# Shaping an antibody against a DUF7696 protein

How can one binder satisfy a surface where charged side chains lie right beside aromatic rings? Covering a ring rewards nonpolar contact, while covering a charge strips away water that polar partners must replace. This mostly helical site on a DUF7696 family protein from Burkholderiaceae poses both problems.

Target sequence: MLLKNNLDTRIAEVIRSRISEERAYFDTSSPQWREQCEAADAATRTERERGVLLSHITETRGHATAERISRNAEAYRKSAIFFLETVSKRPRGGLLTFSANC

Starting antibody Fv: VH: QVQLVQSGAEVKKPGASVKVSCKASGYTFTNFAINWVRQAPGQGLEWMGWITPNNGKTNYAQKVQGRVTMTADTSTSTAYMDLRSLRSDDTAVYYCARMNISFIGRGYYGMDVWGQGTTVTVSS VL: DIVMTQTPLSLSVTPGQPASISCKSSQSLLQSNGIFYLYWYLQKPGQPPQLLIYELPNRASGVPDRFSGSGSGTDFTLKISRVEAEDVGIYYCMQHVDPRSTFGQGTKVEIK

All structures and outcomes here come from prediction, not measurement, and real binding may differ. H: and L: mark the antibody's heavy and light chains, each numbered sequentially, and unprefixed residues are the target's. Each mutant is built on and compared with the reference, the best design so far.

## H:F103L and H:R106I

In CDR-H3, H:Phe103 rests against Asn72 and Tyr76, and H:Arg106 against Phe82. What if both become aliphatic?

The mutant ranks about level, and neither edit is kept. Leucine retains the ring's partners, so aromaticity seems dispensable there. Isoleucine leaves Phe82 and only grazes Ser79, while L:Phe36 meets Arg90.

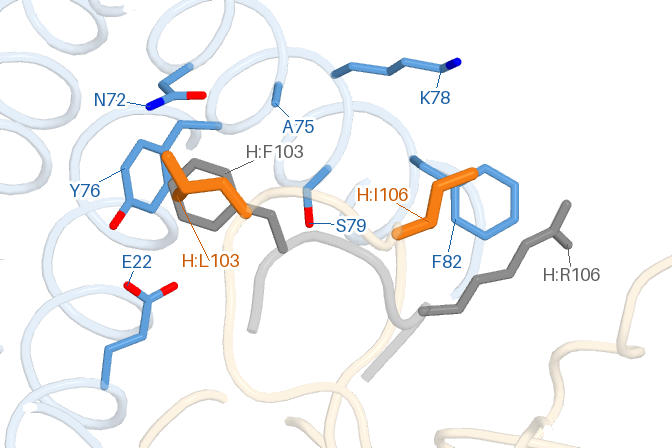
H:F103L and H:R106I near Asn72, Tyr76 and Phe82, with old side chains gray, new ones orange and target residues blue. Only one of the repeated predictions is pictured each time, with dashes for its possible hydrogen bonds; the discussion ignores those that don't recur across predictions.

## H:W50D and L:I35D

H:Trp50 lies against Tyr25, and L:Ile35 against Phe83. What does aspartate do in both places?

It is predicted to weaken binding, and the edits are dropped. The antibody cannot be placed reliably, perhaps because small, charged side chains cover aromatic rings poorly.

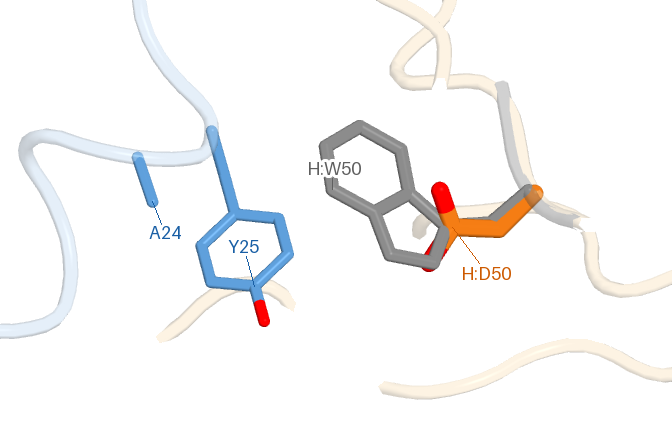
H:W50D beside Ala24 and Tyr25, overlaid on the reference pose.

## H:F103L and H:I104L

H:Phe103 touches Asn72 and Tyr76, while H:Ile104 has no consistent partner. How do two leucines fare?

They rank higher, making this mutant the reference. H:Leu103 contacts Asn72, Ala75 and Tyr76, and its backbone hydrogen-bonds to Glu22; H:Leu104 brushes Asn72. The loop may sit more snugly, though neither edit can take sole credit.

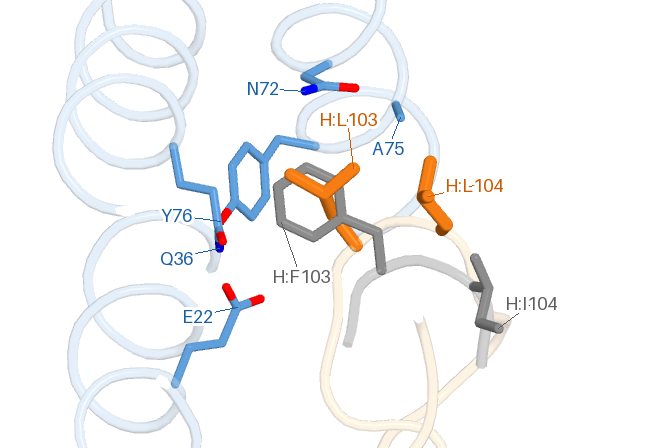
H:F103L and H:I104L with Glu22, Asn72, Ala75 and Tyr76.

## H:K57H and L:N33P

H:Lys57 hydrogen-bonds to the backbone of Arg23 and Ala24, and L:Asn33 to Ser17 and Glu21. What follows from histidine and proline?

The pair is predicted to destabilize the complex greatly and is discarded. No dependable arrangement emerges. Histidine may lack lysine's reach, and proline cannot donate hydrogen bonds.

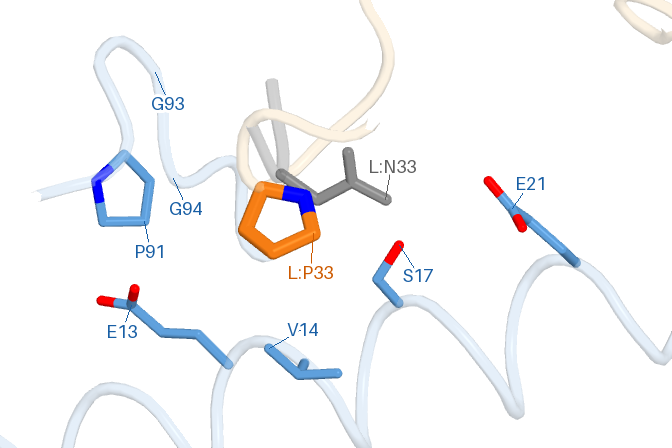
L:N33P near Ser17 and Glu21.

## L:G34N and L:P57G

The backbone of L:Gly34 bonds to Arg92, and L:Pro57 touches Val87. What happens when CDR-L1 loses a glycine and CDR-L2 gains one?

This mutant ranks lower, so the reference stands. L:Asn34 bonds to the Arg90 backbone, but the Val87 contact disappears, as does a bond from L:Tyr37 to Arg18. New heavy-chain bonds to Tyr25, Asp27 and Gln32 apparently do not compensate.

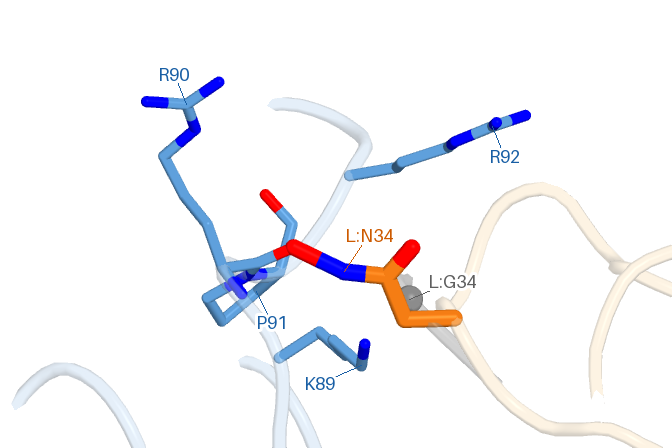
L:G34N alongside Arg90, Pro91 and Arg92.

## H:I101P and L:H96N

H:Ile101 nestles against Tyr25 and Phe26, and L:His96 hydrogen-bonds to Tyr25. How do proline and asparagine compare?

They rank far lower and are left behind. The binding geometry is uncertain, but both edits alter partners of Tyr25, and proline may also distort CDR-H3.

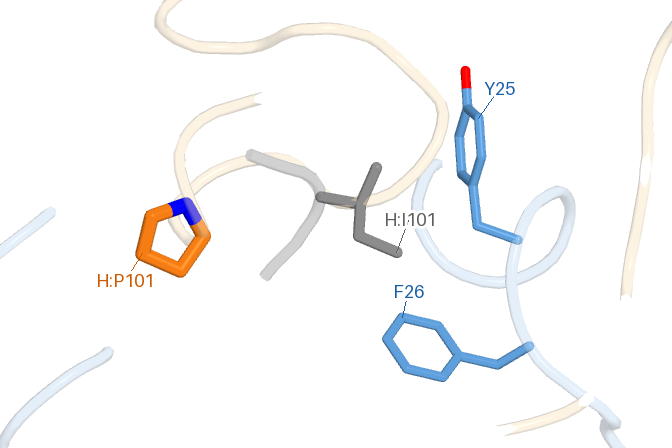
H:I101P with Tyr25 and Phe26, overlaid on the reference pose.

## L:S32I and L:Y37D

In CDR-L1, L:Ser32 skims the target's Leu96, while L:Tyr37 hydrogen-bonds to Arg18 and Glu21. What do isoleucine and aspartate bring?

Binding is predicted to weaken sharply, and neither edit stays. There is no trustworthy placement to inspect, though aspartate is probably too short to bridge those residues and could repel Glu21.

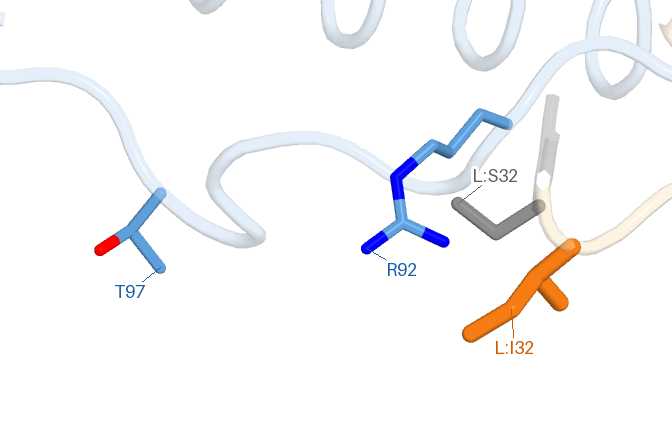
L:S32I near Arg92 and Thr97.

## L:Y37F and L:Y54F

L:Tyr37 bonds to Arg18 and Glu21, and the framework residue L:Tyr54 lightly touches Phe82. What if both lose their hydroxyls?

The mutant ranks far lower and is set aside, its docking unresolved. The L:Tyr37 hydroxyl is the likelier loss given its polar partners, but this pair does not isolate it.

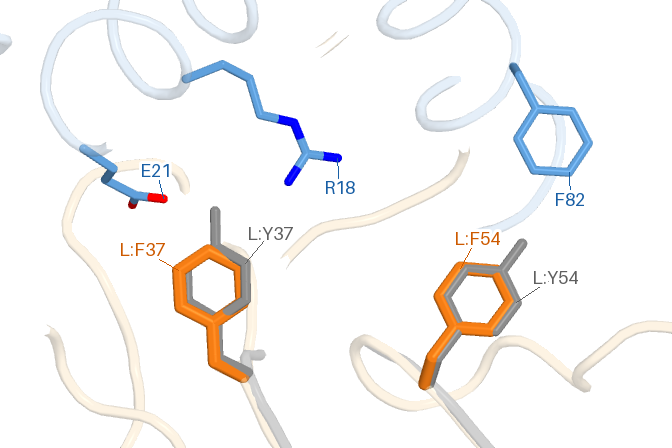
L:Y37F and L:Y54F with Arg18, Glu21 and Phe82, overlaid on the reference pose.

## H:I101L and L:I35E

H:Ile101 meets Tyr25 and Phe26, and L:Ile35 meets Phe83. How do leucine and glutamate suit these rings?

Together they are predicted to destabilize the complex severely and are not retained. The contacts cannot be assigned with confidence. As with L:I35D, a charge beside Phe83 may be costly, and leucine's different branching could also matter.

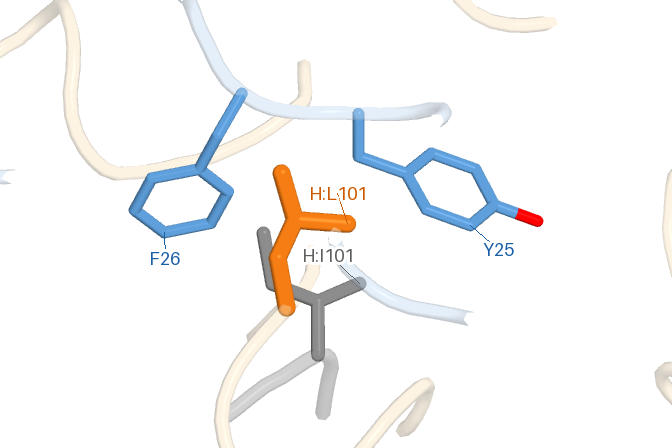
H:I101L beside Tyr25 and Phe26.

## H:T52N and L:Q31K

H:Thr52 touches Tyr25 and bonds to its backbone, while L:Gln31 makes no lasting contact. What comes of asparagine and lysine?

They are predicted to strengthen binding, and both join the reference. H:Asn52 keeps the backbone bond, and L:Lys31 just reaches Glu21, possibly adding charge attraction. CDR-H3 contacts also shift: H:Leu103 trades Asn72 for Ile15 and Arg18, and H:Leu104 meets Tyr76. Either edit could be responsible.

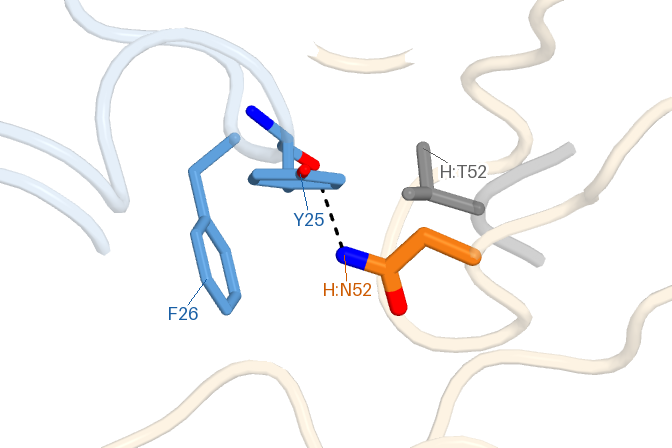
H:T52N next to Tyr25 and Phe26.

## H:N54T and L:L56Y

H:Asn54 leans on Phe26, whereas L:Leu56 has no regular partner. What changes with threonine and tyrosine?

The design ranks lower, leaving the reference in place. H:Thr54 loses Phe26, which may outweigh a new bond from the L:Tyr56 backbone to Arg90.

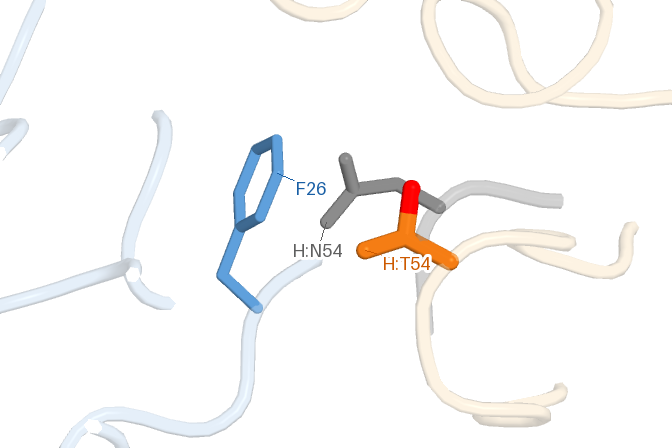
H:N54T beside Phe26.

## H:L104H and L:K31R

H:Leu104 sits against Tyr76, and L:Lys31 grazes Glu21. What is the effect of histidine and arginine?

The pair is predicted to stabilize the complex and is carried forward. Its own contacts do not explain why: H:His104 has no steady partner, and L:Arg31 still only grazes Glu21. The benefit may be indirect, since H:Ser102 now bonds to Glu22 and Gln36 and touches Phe26. Meanwhile H:Asn54 releases Phe26, and H:Leu103 leaves Ile15 and Arg18.

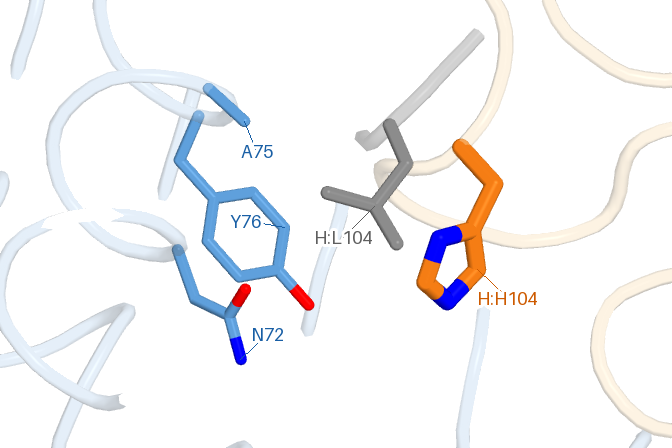
H:L104H near Asn72, Ala75 and Tyr76.

## H:M99Q and L:Y54F

H:Met99 now makes only glancing contact with Tyr25, as L:Tyr54 does with Phe82. How do glutamine and phenylalanine perform?

The ranking is essentially unchanged, and the reference stays. H:Gln99 loses contact, L:Phe54 settles against Phe82, and H:Tyr109 bonds to Glu21. This tolerance of L:Y54F suggests that L:Y37F drove the earlier drop.

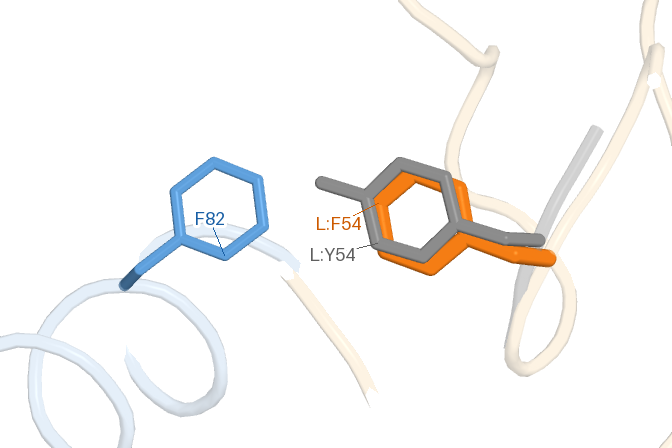
L:Y54F beside Phe82.

## H:I101Y and H:S102N

H:Ile101 covers Tyr25 and Phe26, and H:Ser102 bonds to Glu22 and Gln36. What if both grow larger?

Predicted binding weakens greatly, and the edits are rejected. No reliable complex is found, so crowding in this part of CDR-H3 is only a plausible explanation.

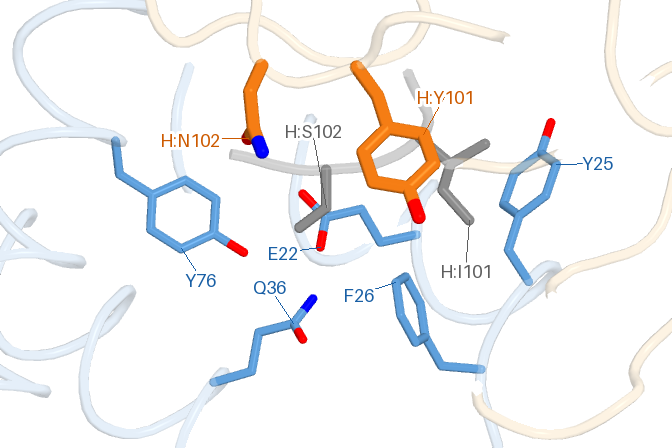
H:I101Y and H:S102N among Glu22, Tyr25, Phe26 and Gln36, overlaid on the reference pose.

## H:W50F and H:R106S

H:Trp50 contacts Tyr25, and H:Arg106 contacts Phe82. What if both shrink?

The mutant ranks far lower and is not adopted. Its placement is uncertain, but smaller side chains probably cover less of each ring. H:Arg106 was replaced earlier without net cost, which hints that the tryptophan matters more.

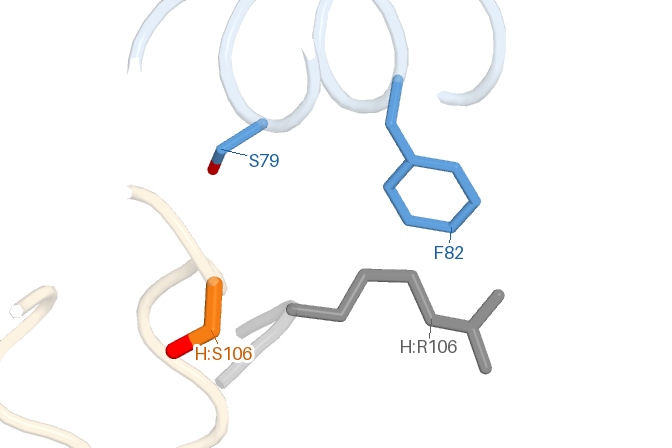
H:R106S near Ser79 and Phe82.

## Which design ranks highest?

The best design carries H:T52N, H:F103L, H:I104H and L:Q31R relative to the start. It ranks far higher than the starting antibody, and its interface is predicted with confidence.

Final sequence: VH: QVQLVQSGAEVKKPGASVKVSCKASGYTFTNFAINWVRQAPGQGLEWMGWINPNNGKTNYAQKVQGRVTMTADTSTSTAYMDLRSLRSDDTAVYYCARMNISLHGRGYYGMDVWGQGTTVTVSS VL: DIVMTQTPLSLSVTPGQPASISCKSSQSLLRSNGIFYLYWYLQKPGQPPQLLIYELPNRASGVPDRFSGSGSGTDFTLKISRVEAEDVGIYYCMQHVDPRSTFGQGTKVEIK

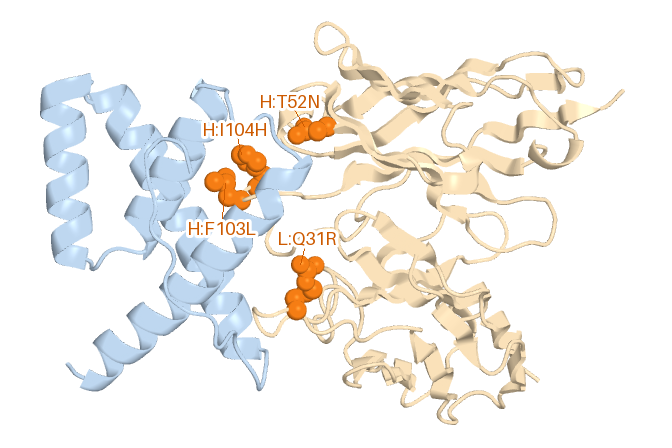
The whole final complex, with the target pale blue, the binder pale orange and side chains that differ from the start as orange spheres.

## What does this target want from a binder?

The predictions favor enclosing Tyr25 with broad aromatics at H:Trp50 and H:Tyr109, a branched nonpolar side chain at H:Ile101 and a hydrogen-bond partner at L:His96. Donors at H:Asn52, H:Asn55 and H:Lys57 engage the nearby target backbone. The other rings take hydrocarbon contact: H:Leu103 on Tyr76, L:Ile35 on Phe83 and probably the long stem of H:Arg106 on Phe82.

The charged patch favors well-placed polar groups. L:Tyr37 bridges Arg18 and Glu21, L:Asn33 bonds to Ser17 and Glu21, L:Glu55 forms a salt bridge with Arg18, and H:Ser102 and H:Tyr108 bond to Glu22. A positive residue such as L:Arg31 near Glu21 may help.

Because the edits come in pairs, cautions about single positions are inferences. The predictions argue against acids beside the target's rings, prolines replacing H:Ile101 or L:Asn33, other reshaping of H:Ile101, shrinking H:Trp50 and removing the hydroxyl of L:Tyr37.